User: The target is a ubiquitin-like domain-containing protein from Flavobacteriaceae: MADVTVNFKHPTDGRVISVTLDDSMTGQEVIGELIANEFVPASSEGYNIAIKGGRQLTNGKTLLENEVKDNDTIRVIPATDAGNITF

The starting design is a 76-residue minibinder: DENVRLERRIYIRMALRMFRRYIGKLKGKGKREGEEFKRRIERIVREVRERGSPEDYEELLELYREFREFYRKNAN

In silico complex, binder last:
């Protein structure tokens, strides 16, 4: 249980917020807080989050387990509507 | 600034989520001390919601960090 400070990048307007979180939060919980606090709108398809220049986070793992580091930029990525049913 | 207010709201909600998760895991003597943390956190959260001052936000941050240190010493 420790602090980690990250930068969330909004998926469409590029707005960036700097947020301190507990590194024992899961990716899914982070997404839930972004929605609940209206950083992004609710979506039936949901969202994924990815470290800029890195890989997508596993939503069931903690930020620590996903190897999130202080000052990482995390892109918020809409799970694409039909596109996420990729061929 | 709208971003600063959003950033504070996210932290407040996260702190409450994590606090509730971990206070429920305390046992015996640690549980009684955890109830004192519960009262302190609930008070400062009300003040942050009512006033929204940077000072109240910093106090909540310090209190949450204090709780995590207490939890690490007292959790099974």
């Amino acid at each position: 249980m420790a602090d980690v400070t990250v930068n969330f990048k909004h998926p469409t307007d590029g707005r960036v917020i700097s947020v301190t979180l507990d590194d024992s939060m899961t990716g899914q919980e982070v997404i839930g807080e972004l929605i609940a606090n209206e950083f992004v709108p609710a979506s039936s398809e949901g969202y994924n989050i990815a470290i800029k220049g890195g890989r997508q986070l596993t939503n069931g793992k903690t930020l620590l387990e996903n190897e999130v580091k202080d000052n990482d930029t995390i892109r918020v990525i809409p799970a694409t509507d039909a596109g996420n049913i990729t061929f | 600034d709208e971003n600063v207010r959003l950033e504070r709201r996210i932290y407040i909600r996260m702190a409450l989520r994590m606090f509730r998760r971990y206070i429920g895991k305390l046992k015996g003597k640690g549980k009684r001390e955890g109830e004192e943390f519960k009262r302190r956190i609930e008070r400062i959260v009300r003040e942050v919601r009512e006033r929204g001052s940077p000072e109240d936000y910093e106090e909540l941050l310090e209190l949450y960090r204090e709780f995590r240190e207490f939890y690490r010493k007292n959790a099974n």

How does it sit?

Model: Its first helix lies across the target's strand around Ile17 to Asp22 and the helix bearing Glu29, Glu33 and Asn37. Its third helix meets the target's N-terminus and Asp22. All structures and outcomes here are computed, not measured.

User: The first round puts lysine in place of Arg9 and valine in place of Ala75. What happens?

Model: Arg9, in the first helix, hydrogen-bonds to the backbone of the target's Asn37, while Ala75, in the tail, has no lasting contact. The modelled interface improves, making this the template, the design that later swaps build on. Lys9 only grazes Asn37, and the binder's Tyr22 gains a hydrogen bond to the target's Asp22. Neither swap can be credited alone.

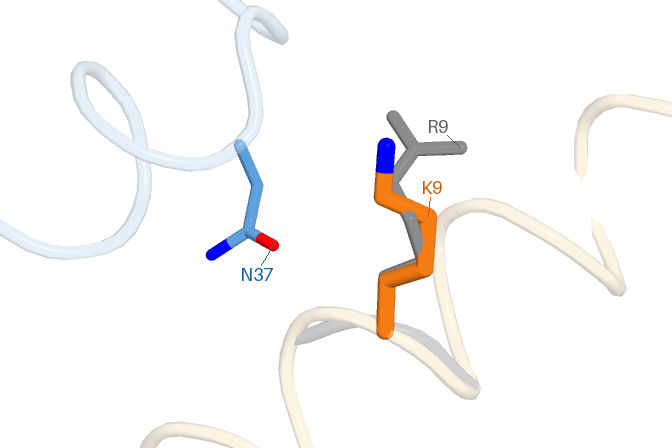
Lysine in place of Arg9 near the target's Asn37, with the old side chain gray, the new one orange and target residues blue. Throughout, dashed lines are the polar contacts of just the one model drawn; the text follows the consensus of the predictions, so the two can differ.

User: What about lysine in place of Arg13 and glycine in place of Arg17?

Model: Both first-helix arginines form salt bridges with the target's Glu33; Arg13 also touches its Ala36, and Arg17 its Glu29. The modelled interface deteriorates sharply, leaving no reliable placement. Lysine's shorter reach, the lost charge or glycine's tendency to loosen helices could each contribute.

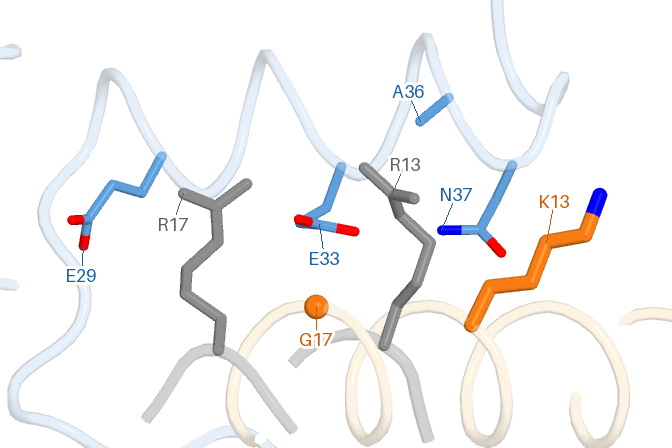
Lysine in place of Arg13 and glycine in place of Arg17, by the target's Glu29, Glu33, Ala36 and Asn37.

User: And leucine in place of Lys9, with tyrosine in place of Arg68?

Model: Lys9 brushes the target's Asn37. Arg68, in the third helix, rests on the target's Met1 and Ala2 and pairs with its Asp3 and Asp22. This is a much poorer predicted binder, with no dependable pose. Losing two salt bridges is a plausible cause, though leucine may share responsibility.

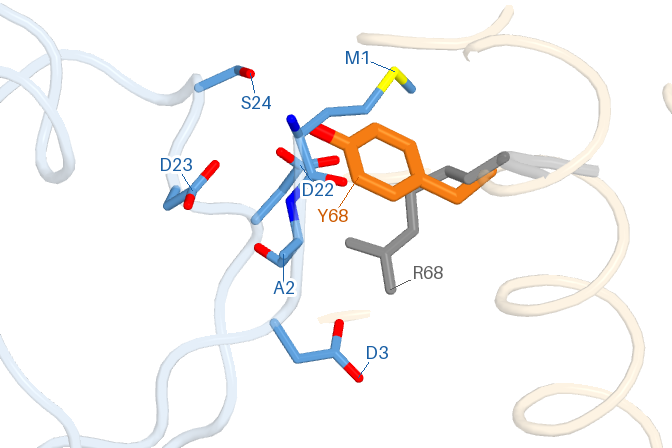
Tyrosine in place of Arg68, laid onto the earlier design's pose, near the target's Met1, Asp3 and Asp22.

User: Valine in place of Ile10 and lysine in place of Tyr22?

Model: Both sit in the first helix. Ile10 lies against the target's Val19 and Asn37; Tyr22 touches its Met1 and Asp22 and hydrogen-bonds to Asp22 and Ser24. The modelled interface deteriorates greatly, and the binder's position becomes uncertain. Smaller valine and ringless lysine may both weaken the packing.

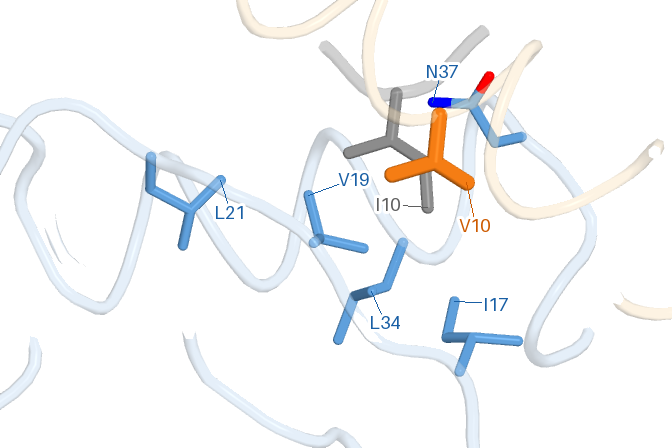
Valine in place of Ile10, near the target's Ile17, Val19 and Asn37.

User: How about glutamine in place of Ile10 and leucine in place of Tyr71?

Model: Ile10 covers the target's Val19, and Tyr71, in the third helix, leans on its Met1. The result is a far poorer predicted binder that finds no convincing pose. Polar glutamine may suit valine's greasy surface badly, but the lost ring could matter too.

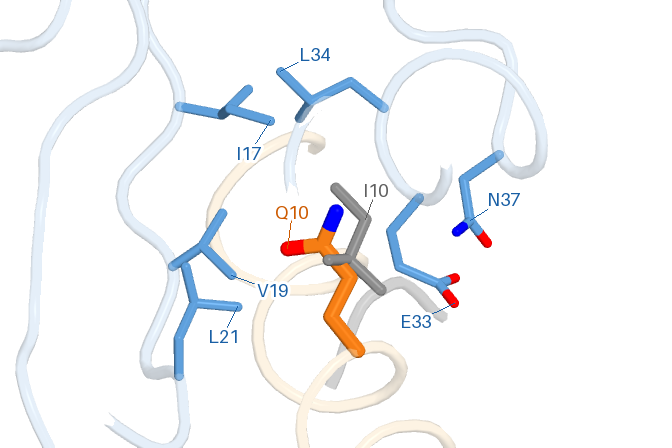
Glutamine in place of Ile10, laid onto the earlier design's pose, near the target's Val19 and Asn37.

User: Tyrosine in place of Glu7, alone?

Model: Glu7, early in the first helix, contacts the target's Ile17 and Ser18 and hydrogen-bonds to Ser18's backbone. The modelled interface deteriorates severely. No trustworthy arrangement emerges, perhaps because a bulky, neutral ring fits poorly against this strand.

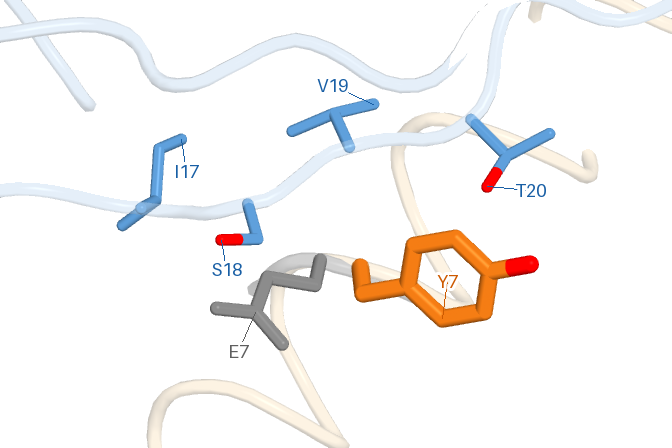
Tyrosine in place of Glu7, beside the target's Ile17, Ser18 and Val19.

User: What does phenylalanine in place of Met14 do?

Model: Met14, midway along the first helix, nestles against the target's Leu21, Asp22 and Met25. The swap gives a much poorer predicted binder, without a settled pose. A rigid ring may not fit where flexible methionine does.

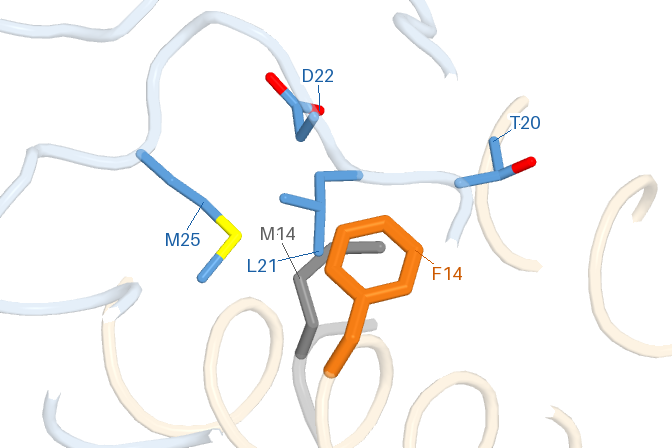
Phenylalanine in place of Met14, by the target's Leu21, Asp22 and Met25.

User: And tryptophan in place of Met14?

Model: Starting from those same three methionine contacts, the modelled interface deteriorates heavily. Trp14 keeps the target's Asp22 and Met25 but loses Leu21. The binder's Glu7 also slips off the target's Ile17, and Arg13 stops packing against Glu33 and Ala36, suggesting that bulk here pushes the helix away.

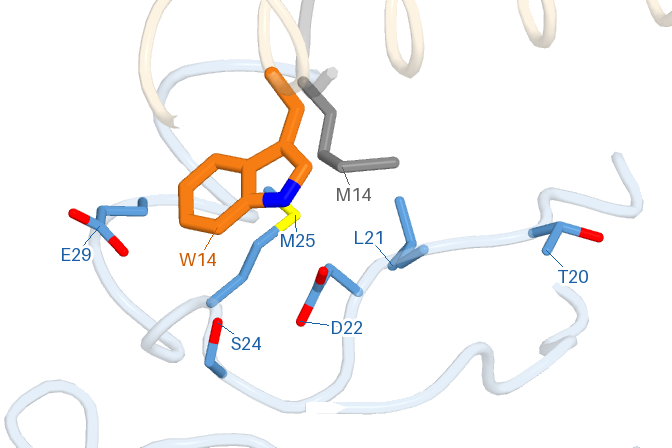
Tryptophan in place of Met14, near the target's Leu21, Asp22 and Met25.

User: Methionine in place of Glu7?

Model: Glu7 holds the target's Ile17 and Ser18. This variant is a far poorer predicted binder. Met7 touches only Ser18, without the hydrogen bond, and the binder's Arg13 loses the target's Ala36. Together with tyrosine, this suggests that large, uncharged side chains are unsuitable here.

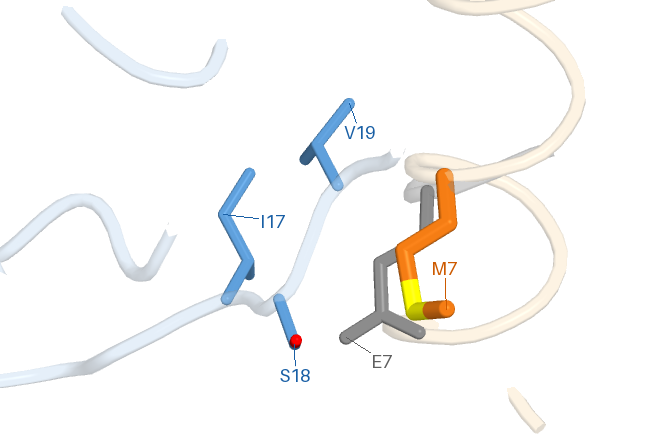
Methionine in place of Glu7, beside the target's Ile17, Ser18 and Val19.

User: Glutamine in place of Arg13, plus isoleucine in place of Arg65?

Model: Arg13 pairs with the target's Glu33, and Arg65, in the third helix, with its Asp3. The modelled interface deteriorates by a wide margin. Gln13 shifts to the target's Asn37, Ile65 makes no stable contact, and the binder's Arg68 loses the target's Ala2. Removing two positive charges from an acidic site probably hurts, though their shares are unknown.

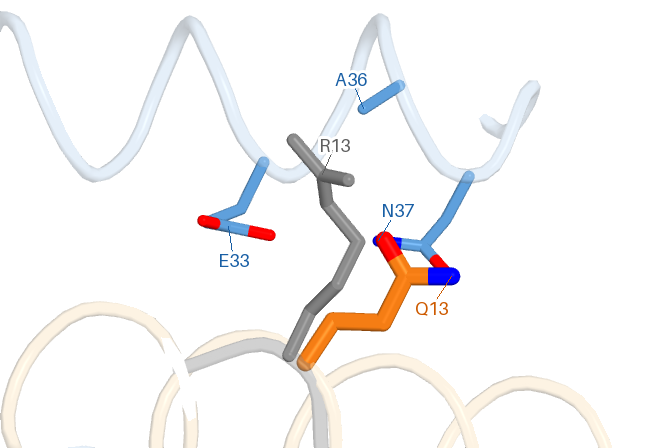
Glutamine in place of Arg13, near the target's Glu33, Ala36 and Asn37.

User: Tyrosine in place of Arg65 and phenylalanine in place of Tyr71?

Model: Arg65 bridges to the target's Asp3, while Tyr71 touches its Met1. Together the swaps make a much poorer predicted binder, with no credible placement. Phenylalanine keeps the ring, so the lost charge seems likelier to matter, but nothing isolates it.

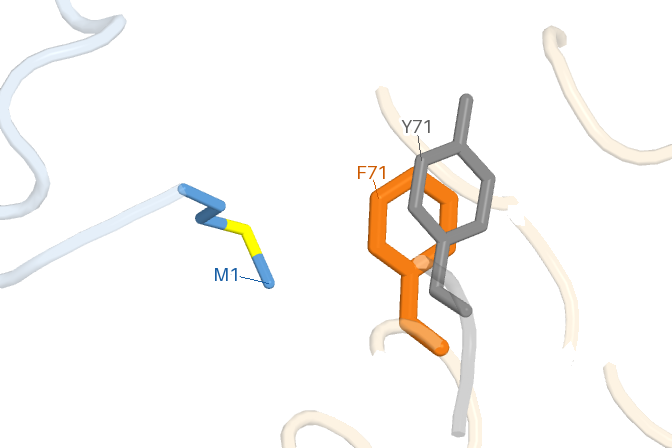
Phenylalanine in place of Tyr71, beside the target's Met1.

User: Aspartate in place of Glu7 and leucine in place of Ile44?

Model: Glu7 meets the target's Ile17 and Ser18; Ile44, in the second helix, has no regular target contact. The modelled interface improves, and this becomes the template. Asp7 retains only Ile17. The binder's Tyr64 gains packing against the target's Asp22, while Asn3 loses the target's Ile17. The Ser18 hydrogen bond thus looks dispensable, and a short, acidic side chain may suit position 7, although Leu44 could be contributing.

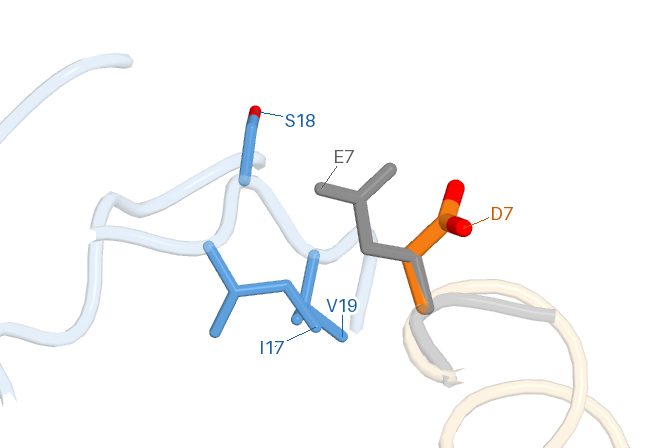
Aspartate in place of Glu7, beside the target's Ile17, Ser18 and Val19.

User: Methionine in place of Arg13 and phenylalanine in place of Tyr22?

Model: Arg13 supplies a salt bridge to the target's Glu33, and Tyr22 hydrogen-bonds to its Asp22 and Ser24. A far poorer predicted binder results. Met13 merely skims the target's Glu33 and Asn37, and Phe22, lacking the hydroxyl, keeps only Met1. Either loss of polar contacts could explain it.

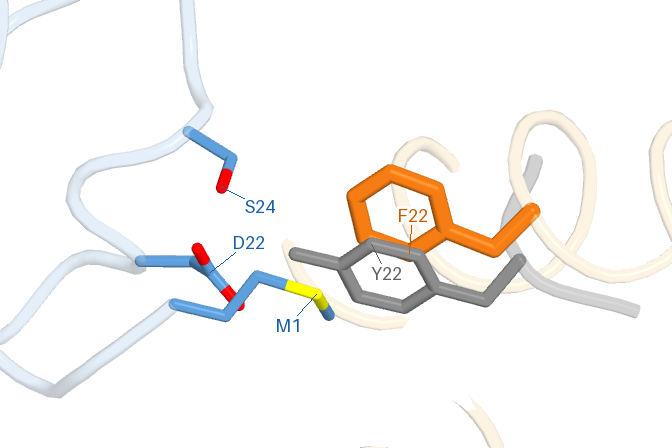
Phenylalanine in place of Tyr22, near the target's Met1, Asp22 and Ser24.

User: What about aspartate in place of Tyr22 by itself?

Model: The tyrosine spans the target's Met1, Asp22 and Ser24. With this swap, the modelled interface deteriorates drastically. The new aspartate holds none of them. It is probably too short, and the target's own Asp22 may repel it.

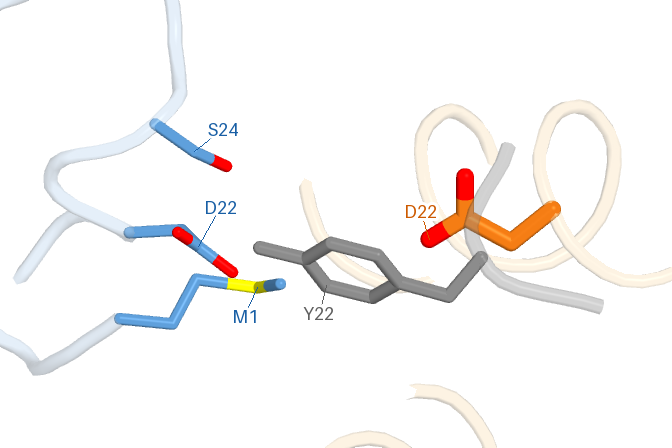
Aspartate in place of Tyr22, near the target's Met1, Asp22 and Ser24.

User: Serine in place of Met14?

Model: Met14 rests against the target's Leu21, Asp22 and Met25. The serine variant is a better predicted binder and takes over as the template. Ser14 touches the target's Met25 and Glu33, while the binder's Arg21 loses a hydrogen bond to the backbone of the target's Ser24. Given how both aromatic rings fare, the space is probably tight, and a small residue may let the helix settle.

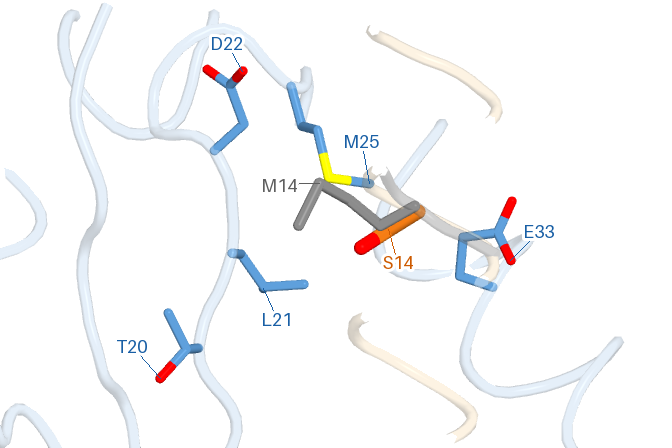
Serine in place of Met14, near the target's Leu21, Met25 and Glu33.

User: Isoleucine in place of Val4 and lysine in place of Leu61?

Model: Val4, near the N-terminus, has no persistent target contact, and Leu61, in the third helix, just grazes the target's Thr20. The modelled interface is essentially unchanged, so the template stays. Neither new residue engages the target, suggesting that both positions are peripheral.

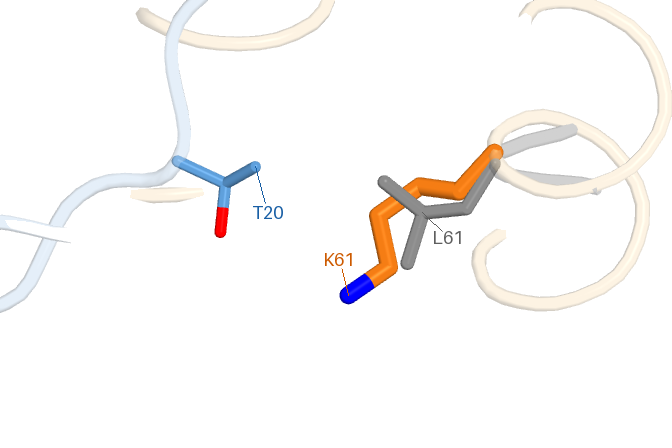
Lysine in place of Leu61, near the target's Thr20.

User: Which design comes out best overall?

Model: The serine template, carrying Asp7, Lys9, Ser14, Leu44 and Val75, is a far better predicted binder than the start, with a confidently modelled interface: DENVRLDRKIYIRSALRMFRRYIGKLKGKGKREGEEFKRRIERLVREVRERGSPEDYEELLELYREFREFYRKNVN

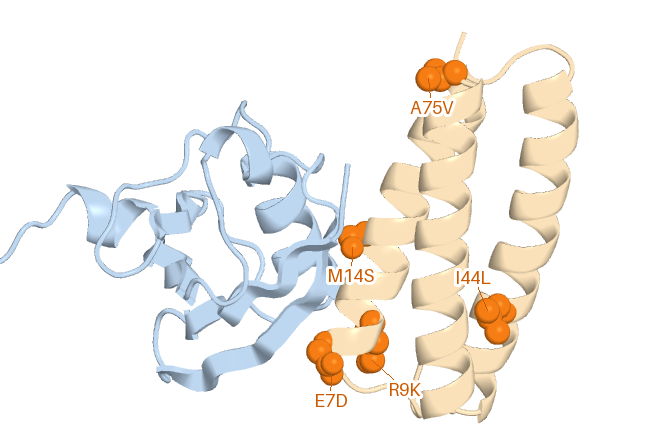
The final complex, with the target pale blue, the binder pale orange and side chains that differ from the start as orange spheres.

User: So what does this target want?

Model: The predictions favor positive charge facing its acidic residues: the binder's Arg13 and Arg17 at Glu33, Arg21 at Glu29, Arg65 at Asp3, and Arg68 at Asp3 and Asp22. They also favor nonpolar packing, with the binder's Leu6 and Ile10 over the target's Ile17, Phe39 and Val19, and Met18 on its Met25. The binder's Tyr22 and Tyr64 offer hydroxyls to the target's Asp22, and Tyr71 covers its Met1. Much of this rests on modelled contacts or paired swaps, so individual contributions remain uncertain.

Single swaps give the clearest guidance. The predictions favor small serine over aromatic rings at binder position 14, an acidic residue over tyrosine or methionine at 7, and tyrosine over aspartate at 22. They also argue against giving up the salt-bridging arginines, since every variant that replaces one is a much poorer predicted binder.